User: What surface does this minibinder cover on its target, a nucleotidyltransferase domain-containing protein from Streptomyces?

Target: MMDMRSLITLLRETASSEFLDSFWVVYLFGSARGGLRADSDVDLILVYGCGREEMARRFRLNACRRAWDAYGVQLDITLLNKEEEEDVGFVARERAVLILGSSESLTR

Starting binder: NDLEEFEFEFEADGEEFELSVIYDRRLPELYVRARAREEYEVRVYSLRRDSLLLRLKNRYYEFERRGNRLYLIFSRKRSRIYFQ

Folding the sequences together gives this model.
Amino acid sequence: MMDMRSLITLLRETASSEFLDSFWVVYLFGSARGGLRADSDVDLILVYGCGREEMARRFRLNACRRAWDAYGVQLDITLLNKEEEEDVGFVARERAVLILGSSESLTR
Amino acid sequence: NDLEEFEFEFEADGEEFELSVIYDRRLPELYVRARAREEYEVRVYSLRRDSLLLRLKNRYYEFERRGNRLYLIFSRKRSRIYFQ
């Protein structure tokens, strides 16, 4: 069973291999906000720096693969760059909770 | 095996669309084609059991899913269409 610490560790390791000195932040939303469950999908949002679309796609592919291989958990990761998120406001509308991010994301 | 195909119908700008989405259960990759009188580029940001978030032309749409039909929840014009 994947707990929150395991999820954060997995996501951080995946992000470290894909994003170097760039903005990224991951939010949790949906039913998992109330606690991770063994049989539930985990809903996540990655907000990433503009121009990093390929890196964001690789992050999603690798994170989802690792979560499935290690825990049998399906991650559903929505990808939005900063400008798209500003336009859509998905984080606020879903009441998503920040769970980790790059050093740059924390100063903004 | 691990691939699922979905077909949806929705209305935008007074035009009916058919949206075909391919979803890989192992990896949530979305491959999308939208069709009406012509084919349009559609970018799908999120496909969930009960909702769909996409961009069609210059607008973002969030839909509620009920079977193969989509019902609009939210729509917003894209503010930075010239700076991609």

Model: The 84-residue binder lays its strands across target strand residues T78 and L80 and the helical stretch from E83 to E94. There, hydrophobic V88 and F90 sit among charged E84, D87 and R93. All structures and binding effects here are computed, and would take experiments to confirm. Each step is compared with the template, the best design so far.

User: What does the binder substitution E29→M do?

Model: Predicted affinity falls. E29, on the binder's third strand, has no steady target contact, and the methionine variant cannot be placed reliably. Losing the negative charge may matter, but the contacts do not explain the result.

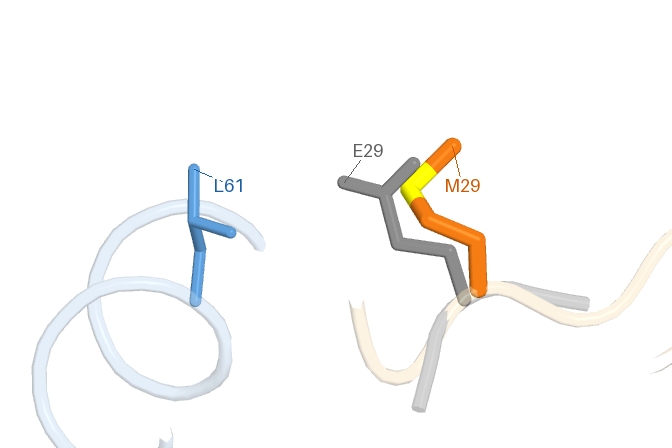
E29→M near target L61, with the old side chain gray, the new one orange and target residues blue. Throughout, dashed lines are the polar contacts of just the one model drawn; the discussion ignores those that don't recur across predictions.

User: What about L53→V?

Model: Predicted binding is weaker. L53, on the binder's sixth strand, rests against target V88 and F90. The variant's pose is uncertain, but valine is shorter and may fail to reach this hydrophobic patch.

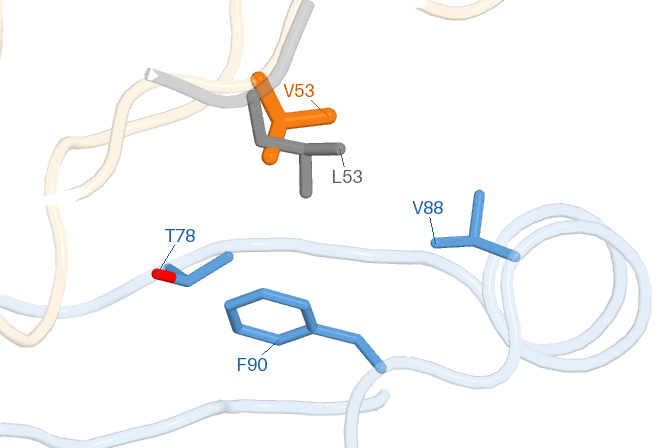
L53→V, overlaid on the template's pose, with target T78, V88 and F90.

User: How does Y60→H fare?

Model: It is a predicted loss. The tyrosine, on the binder's seventh strand, lies across target E84, D87 and V88. No dependable pose emerges with histidine, whose smaller, more polar ring probably covers that surface less well.

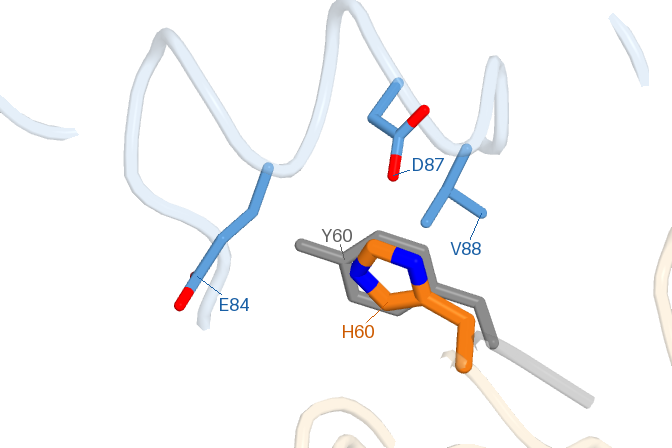
Y60→H beside target E84, D87 and V88.

User: And E29→W?

Model: This substitution is predicted to be harmful. The glutamate has no stable contact to lose and the variant's placement is unclear, so the cause remains open. Like methionine, tryptophan replaces a charge with a hydrophobic group.

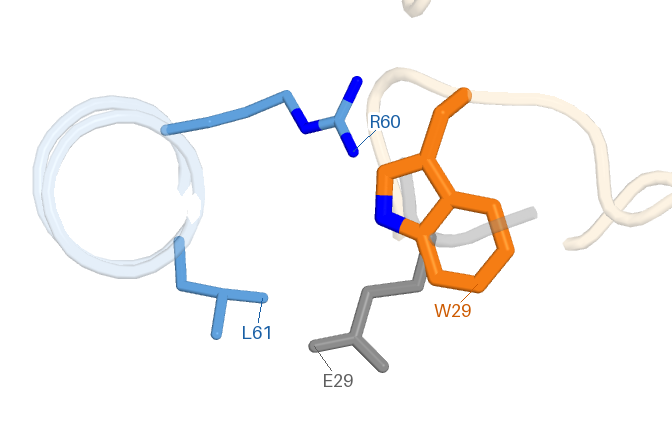
E29→W, overlaid on the template's pose, with target R60 and L61.

User: What happens with V32→A/K57→N?

Model: Predicted affinity rises sharply, and both substitutions enter the template. Binder position 32 is on the third strand and 57 is in a loop, and neither contacts the target steadily before or after. An effect on the binder's own shape is possible, but neither substitution can be credited alone.

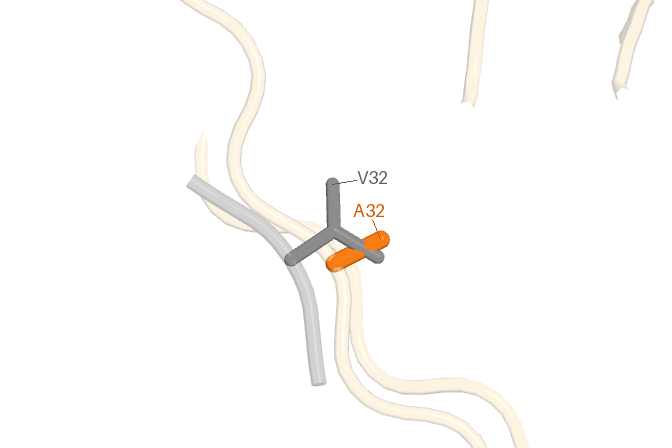
V32→A, with no target residue close enough to draw.

User: What does S46→N/R78→H do to that template?

Model: It brings a large predicted loss. Binder S46, on the fifth strand, sits against target T78 and hydrogen-bonds to it, while binder loop residue R78 only grazes target D87. The variant has no reliable pose. Asparagine may fit poorly in the serine's space, though this step cannot separate the two changes.

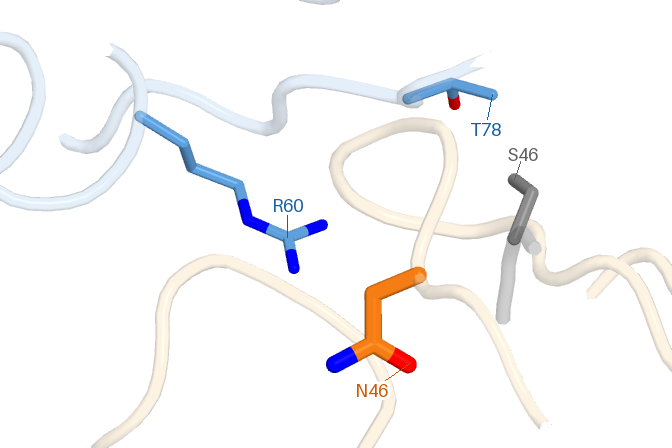
S46→N, overlaid on the template's pose, with target R60 and T78.

User: How about F74→Y?

Model: Predicted binding is much weaker. F74, on the binder's eighth strand, nestles against target V88 and R93. The tyrosine variant's position is uncertain, but its added hydroxyl may crowd the site or be buried without a partner.

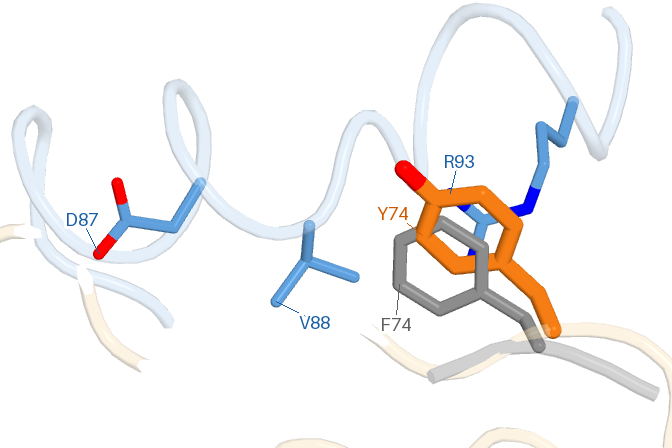
F74→Y beside target D87, V88 and R93.

User: And Y60→M?

Model: It is far inferior by the score. The ring that covers target E84, D87 and V88 is gone, and no trustworthy arrangement results. A flexible hydrophobic chain seems a poor replacement for a broad, flat one.

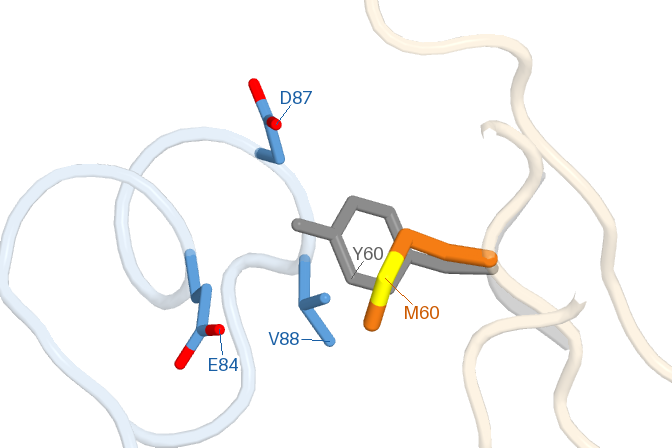
Y60→M with target E84, D87 and V88.

User: What comes of P28→D?

Model: A predicted gain, so D28 joins the template. On the binder's third strand, proline touches target C64 and makes a backbone hydrogen bond to target R60. Aspartate gives up C64 but keeps that bond, lies against R60 and forms a salt bridge with it. Binder E29 now meets target R57 in a salt bridge, and binder R43 pairs with target E53. Better charge pairing plausibly explains the gain.

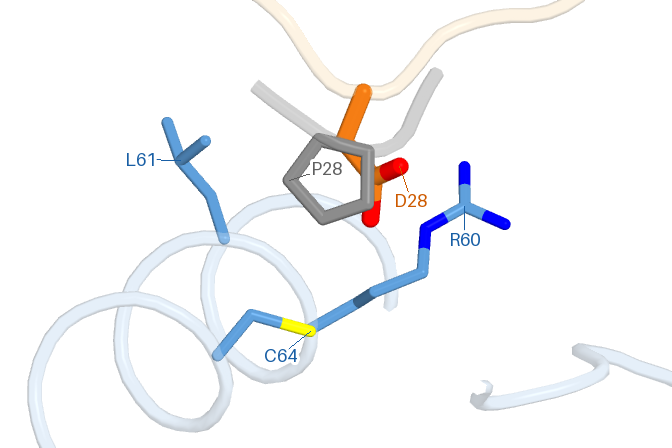
P28→D beside target R60, L61 and C64.

User: What about R78→A?

Model: It is predicted to be helpful and is carried forward. Either residue in this binder loop only brushes target D87, and elsewhere binder E62 loses contact with target F90. These contacts offer no clear reason for the improvement.

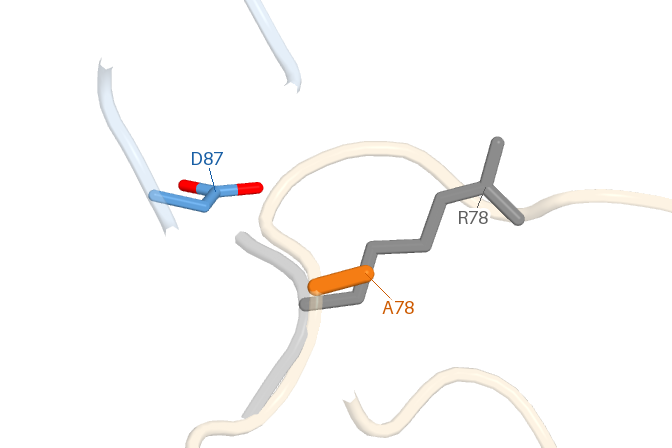
R78→A near target D87.

User: And A78→K?

Model: Predicted affinity falls, so alanine stays. Lysine likewise hardly reaches target D87. Binder E62 regains target F90, but the salt bridges from binder R55 to target E84 and from binder R80 to target E83 disappear. A long positive side chain here may unsettle nearby interactions.

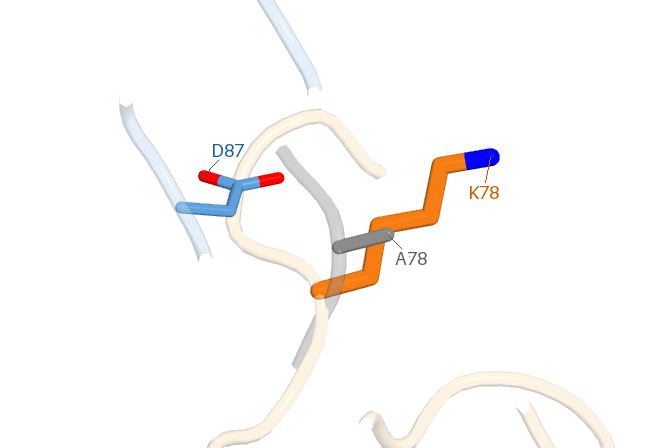
A78→K near target D87.

User: How does R55→F compare?

Model: The predicted loss is large. R55, on the binder's sixth strand, forms a salt bridge with target E84, whereas phenylalanine finds no lasting contact. Binder R76 gains a hydrogen bond to the backbone of target D87, apparently too little to offset removing a positive charge beside this acidic helix.

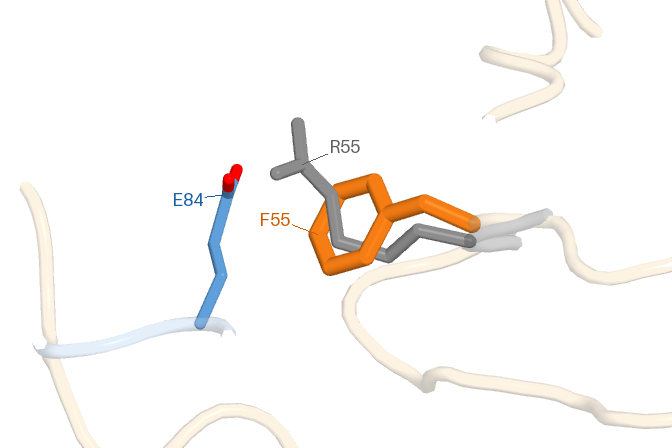
R55→F beside target E84.

User: What does Y60→I do?

Model: Predicted affinity drops steeply. Tyrosine's contacts with target E84, D87 and V88 give way to an uncertain pose. Isoleucine generally suits strands, so the problem is more likely its shape and reach.

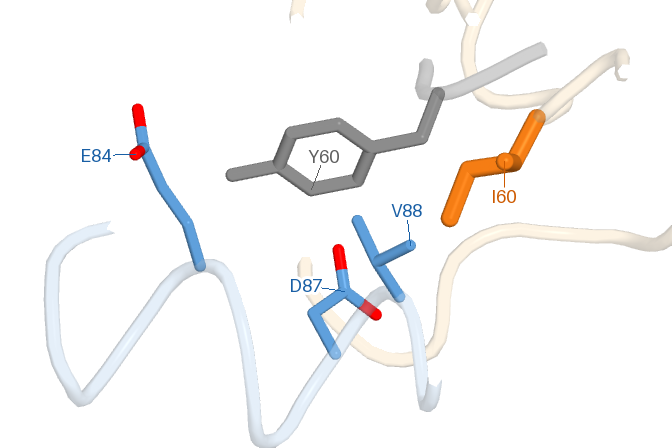
Y60→I with target E84, D87 and V88.

User: What about D28→H?

Model: It is superior by the score and becomes the template. Histidine loses aspartate's salt bridge but keeps the backbone hydrogen bond to target R60, and lies against both R60 and C64. Binder E29 takes up the pairing with R60, binder R48 gains a salt bridge to target E94, and binder R76 hydrogen-bonds to the backbone of target D87. The ring may improve packing while its neighbour supplies the charge.

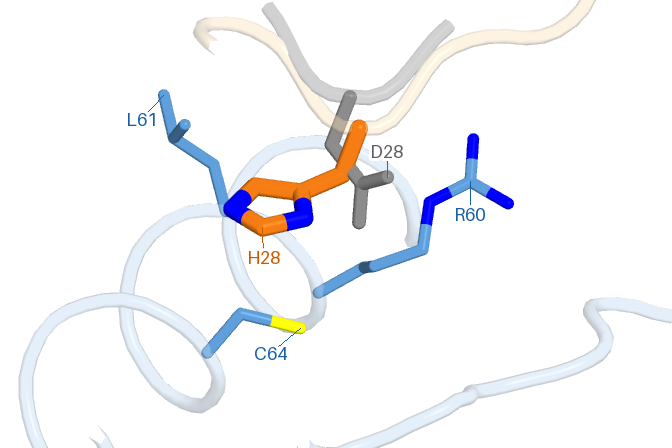
D28→H beside target R60, L61 and C64.

User: And E29→R?

Model: Predicted binding is far weaker. In this template, the glutamate leans on target R57 and forms salt bridges with target R57 and R60. Arginine instead puts a positive charge near R57, and the binder shifts, which is consistent with repulsion.

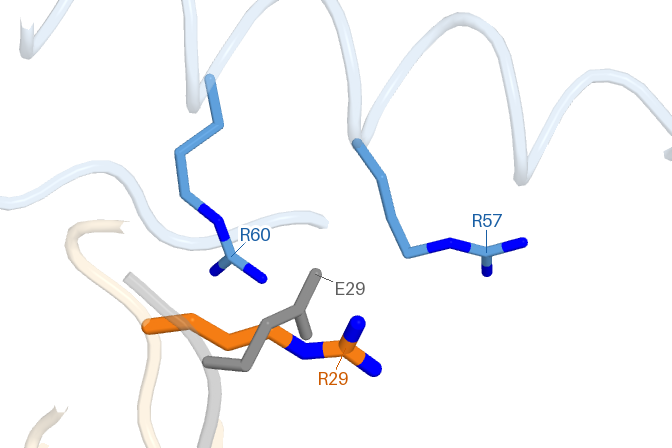
E29→R with target R57 and R60.

User: How does Y60→Q turn out?

Model: It is predicted to be very harmful. Glutamine retains contact with target V88 but not E84 or D87, and binder R48 loses its salt bridge to target E94. Together with histidine, methionine and isoleucine, this suggests that the site favors tyrosine's large aromatic surface.

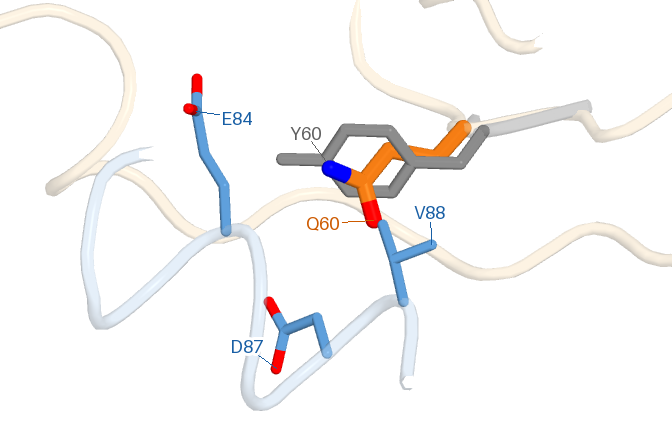
Y60→Q beside target E84, D87 and V88.

User: What happens with R80→S?

Model: Predicted affinity is about unchanged, and the template keeps arginine. In this template the binder's loop arginine only skims target E83 and D87, and serine just skims E83. The salt bridge from binder R43 to target E53 is also lost, at little apparent cost.

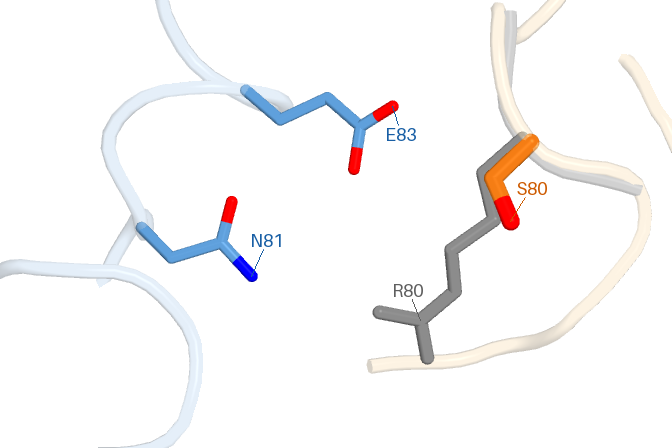
R80→S near target N81 and E83.

User: Which design ranks best overall?

Model: The one carrying P28→H/V32→A/K57→N/R78→A. It is far superior to the start by the score, and its interface is predicted with confidence.

Its sequence: NDLEEFEFEFEADGEEFELSVIYDRRLHELYARARAREEYEVRVYSLRRDSLLLRLNNRYYEFERRGNRLYLIFSRKASRIYFQ

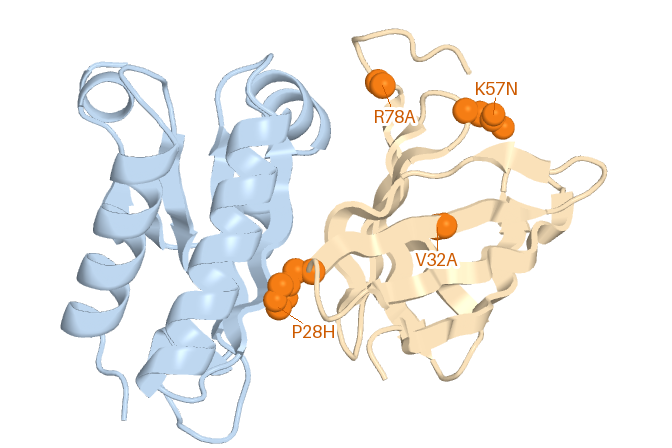
The whole final complex, with the target pale blue, the binder pale orange and side chains that differ from the start as orange spheres.

User: What does this target want from a binder?

Model: The predictions favor a closely fitted hydrophobic group around target V88: leucine at binder position 53, tyrosine at 60 and phenylalanine at 74. Around it they favor complementary charges, with binder R55 near target E84 and binder E29 facing target R57 and R60. At binder position 28, histidine against target R60 and C64 does best of the residues tried. Binder Y45, R48 and E62 also contribute contacts, though no step tests them.

Alanine is preferred to arginine or lysine at binder position 78, A32 and N57 are favored as a pair, and position 80 tolerates serine. The predictions argue against shortening binder L53, replacing Y60, adding a hydroxyl to F74, combining N46 with H78, and removing the charge at 29 or 55. A positive residue at binder position 29, facing the target's arginines, is particularly disfavored.